Q: What is the target, and where does the binder sit on it?

A: It is a DUF2550 domain-containing protein from Cyanophyceae. The site runs along a largely hydrophobic helix and onto a neighbouring patch of charged and aromatic residues.

Q: The target sequence is: MERGLLWLPLLVVFFWLAWSGWNEYQKIESYKRWAEQFERHKYDIYAVLGQKGDRLTWGRPTRKDPLDIQTVTFQDIARIRFRIDSTFFDAKDAEFPLNAKKISLELVLKTGEMPSIRFTDIDIAAAWYRFLSDRLDAL

The starting design, a 69-residue minibinder, is: QSSRKERIFRIISKIYKINAKIAKELQEKVKKKKDDNPDDGNPEKFLVPYIIRFLRNFTLFVAVFLLDV

In silico complex, binder last:
Amino acid sequence: MERGLLWLPLLVVFFWLAWSGWNEYQKIESYKRWAEQFERHKYDIYAVLGQKGDRLTWGRPTRKDPLDIQTVTFQDIARIRFRIDSTFFDAKDAEFPLNAKKISLELVLKTGEMPSIRFTDIDIAAAWYRFLSDRLDAL
Amino acid sequence: QSSRKERIFRIISKIYKINAKIAKELQEKVKKKKDDNPDDGNPEKFLVPYIIRFLRNFTLFVAVFLLDV
């Protein structure tokens, strides 16, 4: 067994991966239950997001209920900015870069606050940006 | 024995092929579901990297274990 010690670090990584995958699975299953109350909803490692009626709710995913939940109405939002890395895009029809590293929606509230909702996928973020922009335009 | 090493290499090759097929099928399923649901995204897509890394690590573990023993 002296030569068998080379596989021990691989075994540790194996169990670490299993544990990490199980944790992510639990977050996703908790999200699915939380999402049932919403008409449109999104899971991301950075944030869960939901919309119902004129309300937008988001929070930090956990294996249980989301933490740091915030809710705003569309009437409370002055405008939405689509931020990709260091660049802001205000036009919903604009072409967006495909290789973005940091993608977020900034909600500019009428109170002056600017909460941000981060995404991993630019296509999903763009779809939400267009949806929310359309709802604001209809007010 | 060289016969043993040949059998081990055949086992590892078979595992690698099975894992590659599984990884391809998972990525295709996630891509298809994303195309159908552009707003929600497929939350199971965040499991795929763990599954793929798990399968790759499992194949490497088997290779090192069998050849080292």
């Amino acid at each position: 067994m002296e030569r068998g010690l080379l596989w021990l670090p691989l075994l540790v990584v194996f169990f670490w991966l299993a544990w990490s995958g199980w944790n992510e699975y639990q977050k996703i299953e908790s999200y699915k239950r939380w999402a049932e109350q919403f008409e449109r909803h999104k899971y991301d490692i950075y944030a869960v997001l939901g919309q119902k009626g004129d309300r937008l709710t988001w929070g930090r995913p956990t294996r249980k209920d989301p933490l740091d939940i915030q809710t705003v109405t569309f009437q409370d939002i002055a405008r939405i900015r689509f931020r990709i890395d260091s660049t802001f895009f205000d036009a919903k029809d604009a072409e967006f870069p495909l290789n973005a590293k940091k993608i977020s929606l900034e909600l500019v509230l009428k109170t002056g606050e600017m909460p941000s909702i981060r995404f991993t996928d630019i296509d999903i973020a763009a779809a939400w940006y267009r949806f929310l922009s359309d709802r604001l335009d209809a007010l | 024995q060289s016969s043993r090493k040949e059998r081990i290499f055949r086992i590892i090759s078979k595992i690698y092929k099975i894992n590659a097929k599984i990884a391809k099928e998972l990525q295709e399923k996630v891509k298809k579901k994303k195309d159908d649901n552009p707003d929600d995204g497929n939350p199971e897509k965040f499991l795929v990297p763990y599954i793929i890394r798990f399968l790759r690590n499992f194949t490497l573990f088997v290779a090192v274990f069998l050849l080292d023993v």

How do they meet?

A: The binder's second helix lies along the target helix, while its first helix and connecting loop reach the patch. All structures and binding effects here are computed, not measured. Each candidate is compared with the parent sequence, the best design up to that point.

Q: Do the binder replacements Pro43 to Ser, Lys45 to Met and Leu47 to Gly weaken the interaction?

A: Yes, the predicted interaction is far weaker, so they are dropped. In the parent sequence, Pro43 rests against target Ile28, Tyr31 and Tyr43, Leu47 against target Glu24, Tyr25 and Ile28, and Lys45 pairs with target Asp121. The candidate cannot be placed reliably on the target. Lost hydrophobic packing and glycine's tendency to loosen helices are plausible causes, but no replacement can be singled out.

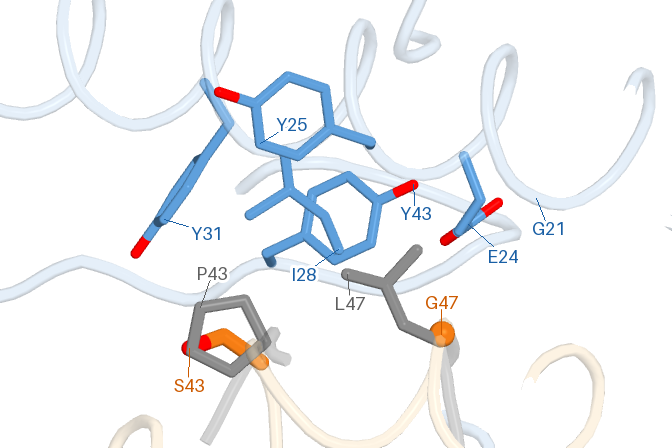
Binder Pro43 to Ser and Leu47 to Gly near target Tyr25, Ile28 and Tyr43, with old side chains gray, new ones orange and target residues blue. In every panel, a dashed line is a polar contact in that particular model; a bond that most other predictions lack is treated as absent in the text.

Q: Should Pro38 to Tyr with Tyr50 to Ile be avoided?

A: Not necessarily; the pair is predicted to be neutral, and the parent sequence stays. Binder position 38 only grazes the target either way. Ile50 covers target Ser20, Gly21 and Glu24 as tyrosine does, suggesting that this spot needs no aromatic ring.

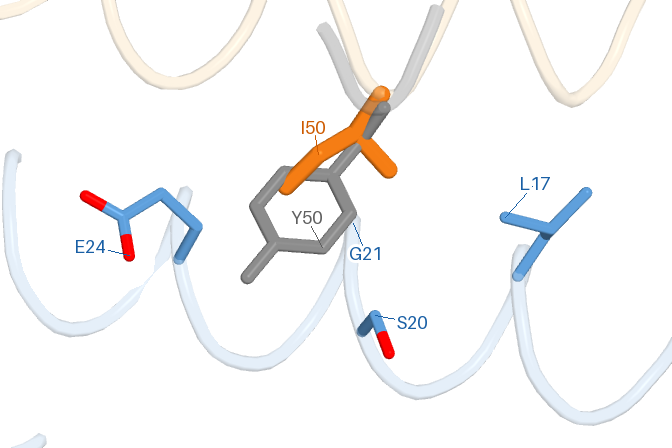
Binder Tyr50 to Ile beside target Ser20, Gly21 and Glu24.

Q: How do Asp40 to Ala, Gly41 to Tyr and Phe54 to His alter recognition of the target?

A: Predicted recognition worsens sharply, and the candidate is discarded. In the parent sequence, Asp40 hydrogen-bonds to target Tyr31, Gly41 skims target Ile124 and Phe54 leans on target Phe14. No dependable bound arrangement emerges afterwards. Tyrosine may restrict the loop, or histidine may be too polar for its neighbour; their effects cannot be separated.

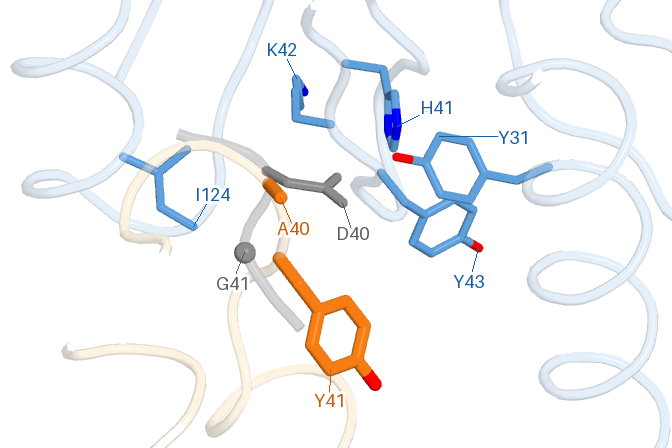
Binder Asp40 to Ala and Gly41 to Tyr near target Tyr31, His41 and Ile124.

Q: Does Lys34 to His weaken the interaction?

A: No, the modelled interaction is essentially unaffected, and lysine stays. Its salt bridges to target Asp121 and Asp123 give way to a histidine hydrogen bond with Asp121 and contact with target Ile124, apparently an even trade.

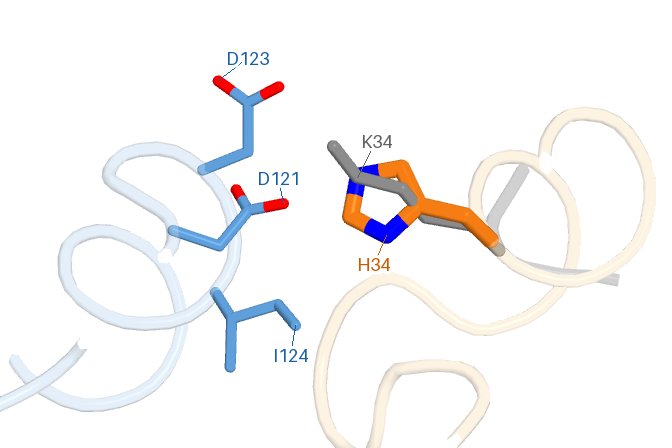
Binder Lys34 to His beside target Asp121, Asp123 and Ile124.

Q: Should Phe46 to His with Asp68 to Asn be avoided?

A: Not necessarily; computed binding is about the same, and neither is adopted. His46 keeps the ring contacts with target Glu24, Tyr43, Ile45 and Thr120, though not Asp44. Asn68 stays against target Arg3 and hydrogen-bonds to it. Both roughly preserve side-chain shape, which may explain the tolerance.

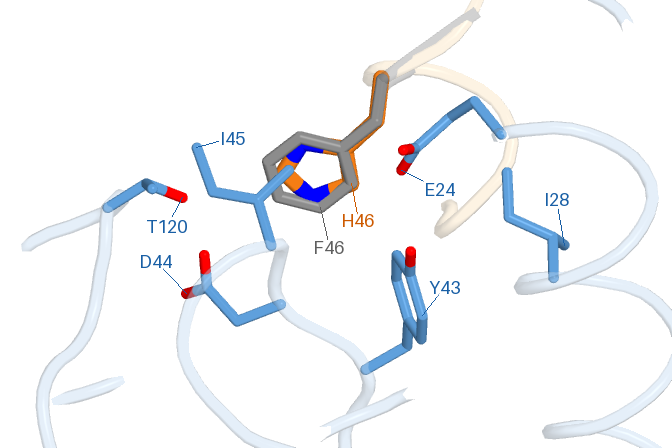
Binder Phe46 to His among target Glu24, Tyr43, Ile45 and Thr120.

Q: How does Phe65 to Ala alter recognition?

A: Predicted recognition is unchanged, and the parent sequence stands. Removing the ring takes both this position and binder Val64 out of contact with target Trp7, so that packing appears dispensable.

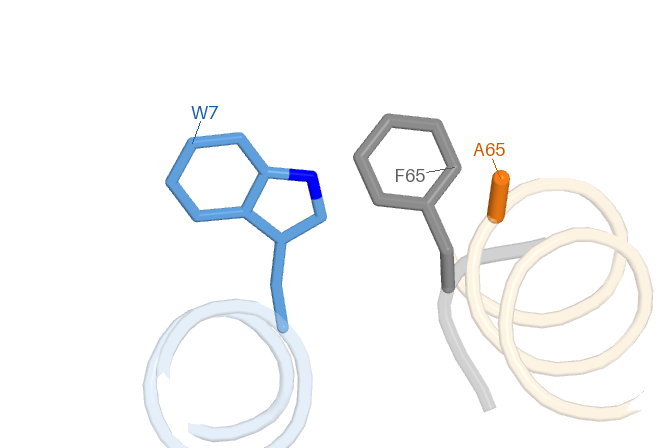
Binder Phe65 to Ala beside target Trp7.

Q: Do Phe46 to Tyr, Phe54 to Met and Phe61 to Leu weaken the interaction?

A: No, the predicted interaction hardly changes, and none is kept. Tyr46 adds a hydrogen bond to target Thr120. Met54 reaches beyond target Phe14 to Leu17 and Ala18, while Leu61 keeps target Leu10 and trades Trp7 for Leu11. The target helix seems to accept aliphatic as well as aromatic partners.

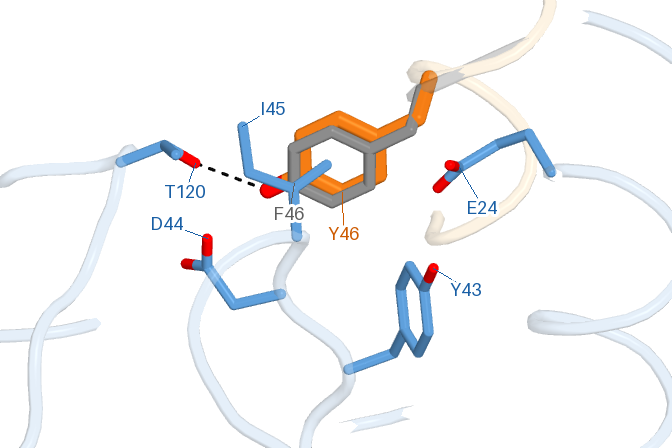
Binder Phe46 to Tyr among target Tyr43, Ile45 and Thr120.

Q: Should Pro38 to Ala with Asp68 to Leu be avoided?

A: Yes, predicted binding drops, so the parent sequence stays. Binder position 38 remains marginal. Asp68 contacts target Arg3 and hydrogen-bonds to the Gly4 backbone, whereas leucine turns to target Trp7. Binder Leu60 and Val64 also lose target Leu10 and Leu6, respectively. Losing the polar contact is the likelier cause, though it is not isolated.

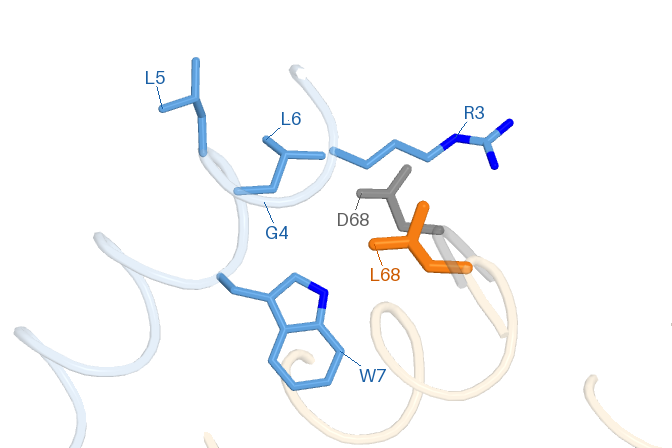
Binder Asp68 to Leu near target Arg3, Gly4 and Trp7.

Q: How does Asp40 to Met alter recognition?

A: Modelled recognition holds steady, and methionine is not adopted. It still touches target His41 but gives up target Lys42 and the hydrogen bond to Tyr31, which suggests that this bond contributes little overall.

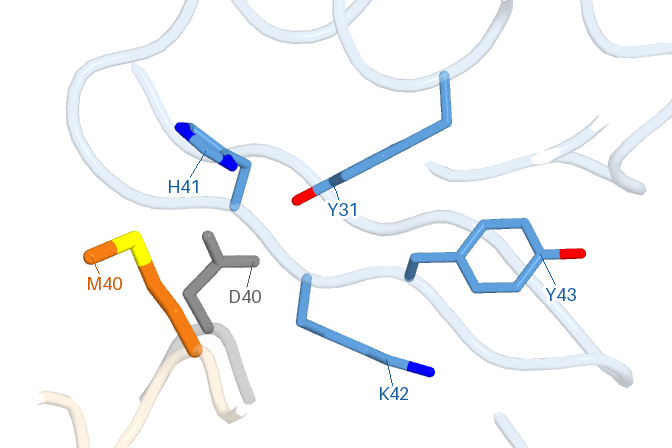
Binder Asp40 to Met near target Tyr31, His41 and Lys42.

Q: Do Asp40 to Gln and Phe54 to Ile weaken the interaction?

A: No, the predicted interaction tightens, and this candidate becomes the parent sequence. Gln40 retains only target His41. Ile54 keeps target Phe14 and adds Leu17, while binder Asn57 takes over from binder Phe58 against Phe14. A branched side chain may fit this hydrophobic surface better. However, Met54 makes similar contacts in a neutral candidate, so the contacts do not settle which replacement helps.

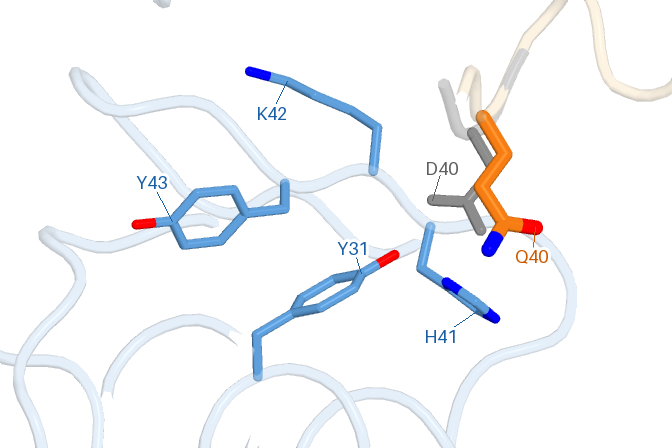
Binder Asp40 to Gln near target Tyr31, His41 and Lys42.

Q: Should Leu47 to Phe with Asp68 to Leu be avoided?

A: Yes, binding is expected to fall, and both are dropped. Phe47 keeps target Tyr25 and gains Gly21 but leaves Glu24 and Ile28. Leu68 stays by target Arg3 and adds Leu6, while binder Leu60 and Val64 again lose contacts. A poorly fitting ring, a nonpolar residue beside arginine, or both could be responsible.

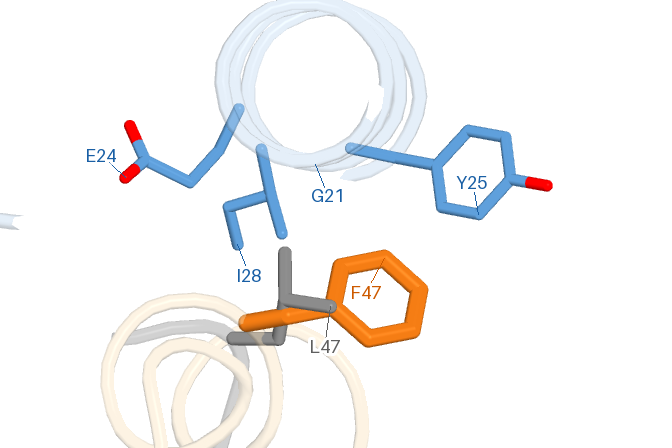
Binder Leu47 to Phe among target Gly21, Glu24, Tyr25 and Ile28.

Q: How do Arg53 to Ala and Asn57 to Val alter recognition?

A: Computed recognition is much the same, so the parent sequence stays. Ala53 still meets target Leu17. Val57 gives up target Val13 and a hydrogen bond to the Phe14 backbone but gains Leu17, so new hydrophobic contact may offset the loss.

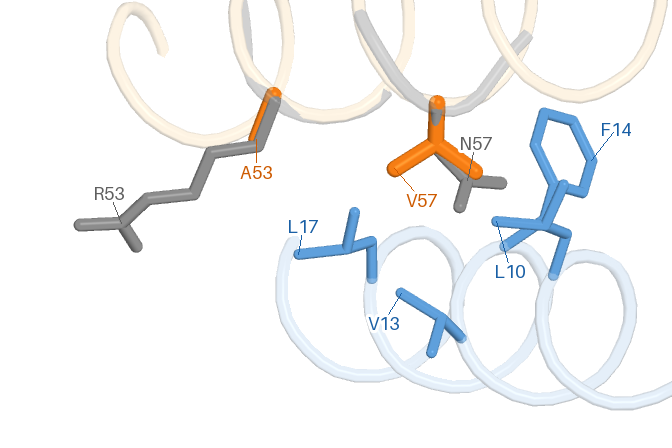
Binder Arg53 to Ala and Asn57 to Val along target Val13, Phe14 and Leu17.

Q: Does Arg53 to Ala alone weaken the interaction?

A: No, the predicted interaction is essentially unaffected, and the candidate is not adopted. Alanine touches target Leu17 as arginine does, so this nonpolar contact appears to need neither length nor charge.

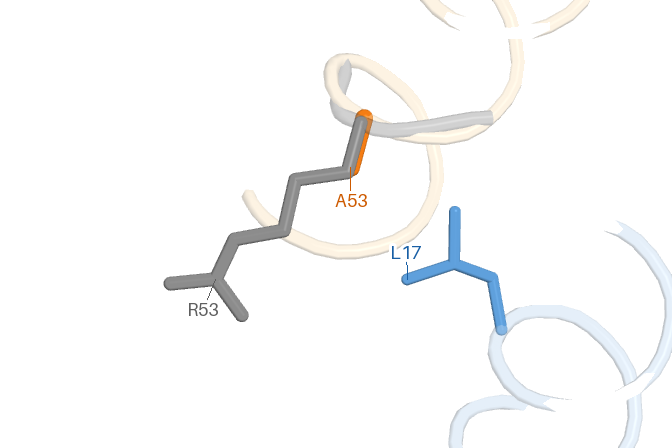
Binder Arg53 to Ala beside target Leu17.

Q: Should Glu44 to Asp with Phe46 to Tyr be avoided?

A: Not necessarily; the prediction is neutral, and neither is carried forward. Binder Asp44, though shorter, preserves the salt bridge to target Lys32. Tyr46 again hydrogen-bonds to target Thr120 without evident benefit, perhaps because its hydroxyl must shed water to do so.

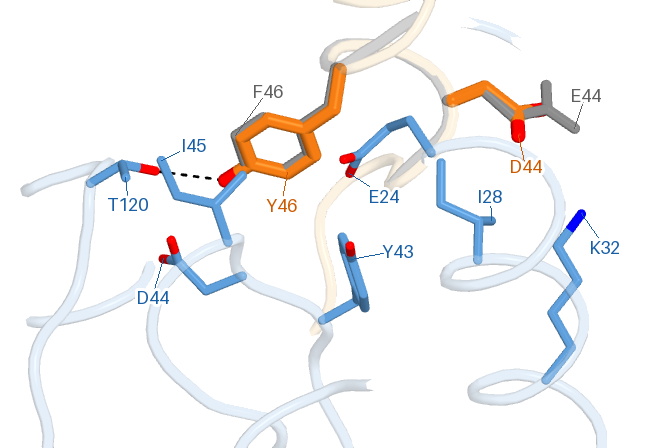
Binder Glu44 to Asp and Phe46 to Tyr near target Lys32, Tyr43 and Thr120.

Q: How does Asp39 to Met alter recognition?

A: Predicted recognition improves, and Met39 joins the parent sequence. Aspartate forms a salt bridge with target Arg40. Methionine instead lies against target Arg40, Ala127, Trp128 and Phe131, while its backbone keeps the hydrogen bond to Trp128. As the only replacement, it earns the credit: covering this partly aromatic patch is probably worth more than the charge pair.

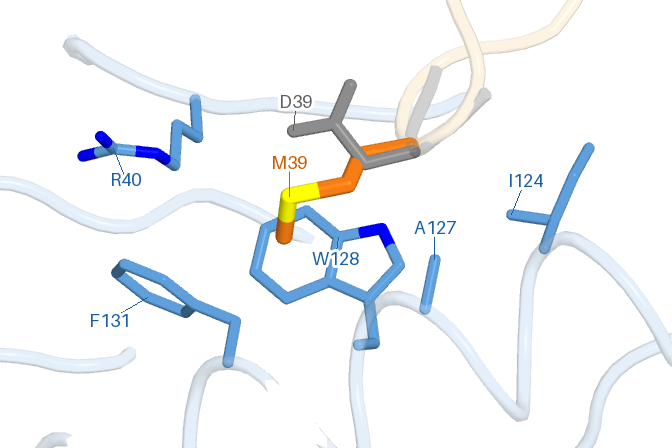
Binder Asp39 to Met among target Arg40, Ala127, Trp128 and Phe131.

Q: Do Pro38 to Val and Lys45 to Arg weaken the interaction?

A: No, the modelled interaction is about as strong, and the parent sequence stays. Val38 settles against target Asp123, where proline only brushes nearby residues. Arg45 exchanges the salt bridge with target Asp121 for one with target Asp44 and hydrogen-bonds to Thr120, apparently for no net gain.

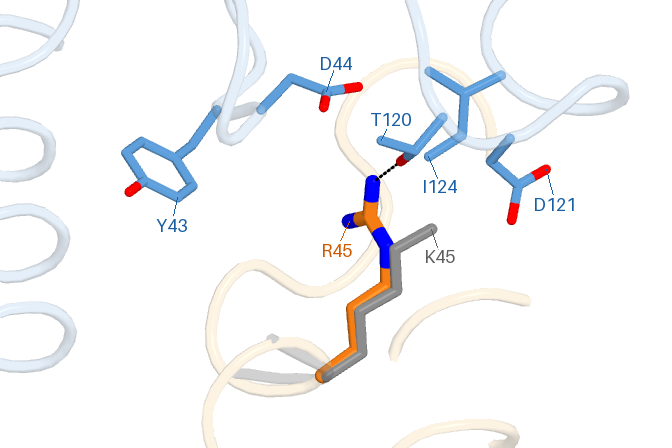
Binder Lys45 to Arg near target Asp44, Thr120 and Asp121.

Q: Should Leu60 to Trp, Val64 to Met and Phe65 to Val be avoided?

A: Not necessarily; together they are predicted to be neutral, and none is kept. Trp60 makes only glancing contact with leucine's partner, target Leu10. Met64 retains target Leu6, Trp7 and Leu10, and Val65 retains Trp7. This stretch seems tolerant of hydrophobic side chains of different sizes.

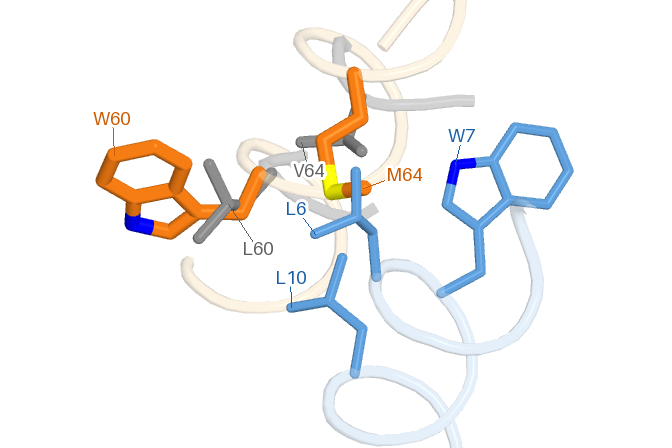
Binder Leu60 to Trp and Val64 to Met along target Leu6, Trp7 and Leu10.

Q: How do Met39 to Trp, Leu47 to Ala and Asp68 to Tyr alter recognition?

A: Predicted recognition becomes far worse, and the candidate is discarded. Trp39 keeps methionine's partners. Ala47 loses target Tyr25 and scarcely reaches Glu24 and Ile28, while Tyr68 exchanges a hydrogen bond and packing with target Trp7 for contact with Leu6. The losses point to binder positions 47 and 68, although tryptophan's bulk may also matter.

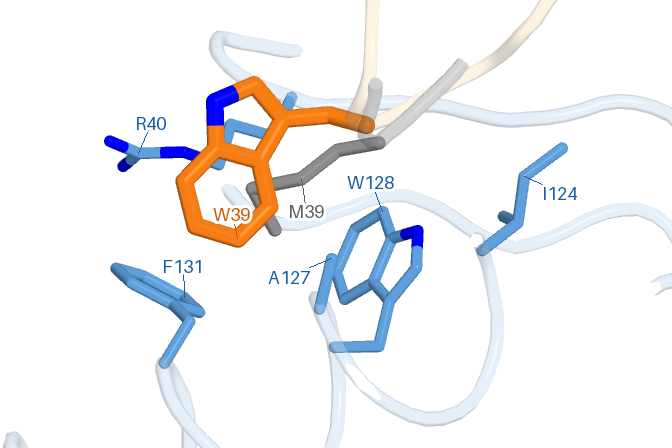
Binder Met39 to Trp among target Arg40, Ala127, Trp128 and Phe131.

Q: Do Ile8 to Thr, Lys45 to Glu and Arg53 to Ala weaken the interaction?

A: No, the predicted interaction tightens, and all three enter the parent sequence. Binder position 8 has no lasting target contact either way. Ala53 keeps target Leu17 and is neutral alone in an earlier parent sequence. Glu45 loses the salt bridge to target Asp121 and merely grazes Thr120, while binder Lys34 loses its bridge to target Asp123. These contacts do not explain the gain.

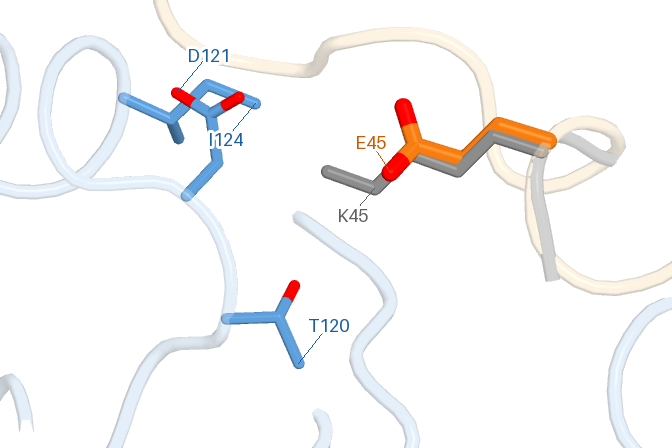
Binder Lys45 to Glu near target Thr120, Asp121 and Ile124.

Q: Which design is best overall?

A: The one combining Ile8 to Thr, Asp39 to Met, Asp40 to Gln, Lys45 to Glu, Arg53 to Ala and Phe54 to Ile. It is predicted to bind far better than the starting design, with a confidently modelled interface.

Its sequence is: QSSRKERTFRIISKIYKINAKIAKELQEKVKKKKDDNPMQGNPEEFLVPYIIAILRNFTLFVAVFLLDV

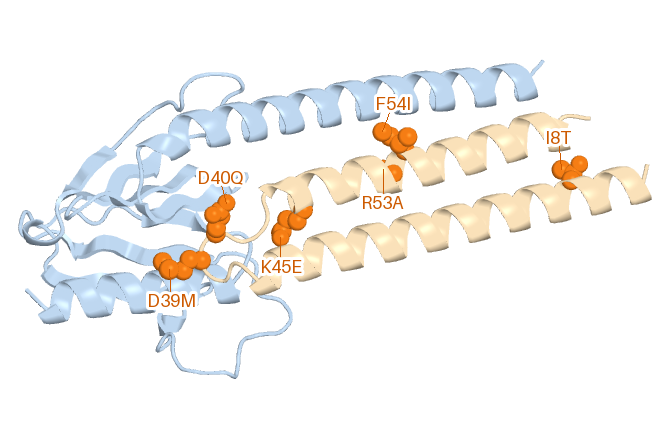
The whole final complex, with the target pale blue, the binder pale orange and side chains that differ from the start as orange spheres.

Q: What does this target want from a binder?

A: The predictions favor a long hydrophobic face with polar contacts at its edges. The clearest preference is methionine at binder position 39, against target Ala127, Trp128 and Phe131. In the middle, they favor keeping binder Pro43 and Leu47 on target Ile28, a ring at binder position 46 against target Tyr43 and Ile45, and tyrosine or isoleucine at binder position 50. Binder Ile54, favored together with Gln40, covers target Phe14 and Leu17, while binder positions 60, 61, 64 and 65 accept varied hydrophobic residues.

At the edges, binder Lys34, Glu44 and Asp68 pair with target Asp121, Lys32 and Arg3, respectively, although salt bridges from binder positions 34, 39 and 45 appear replaceable. The predictions disfavor candidates that shrink or enlarge binder Leu47, or put leucine or tyrosine at binder position 68. Binder Ser43, Tyr41 and His54 also warrant caution. Each of these warnings rests on combined replacements, so the individual blame remains an inference.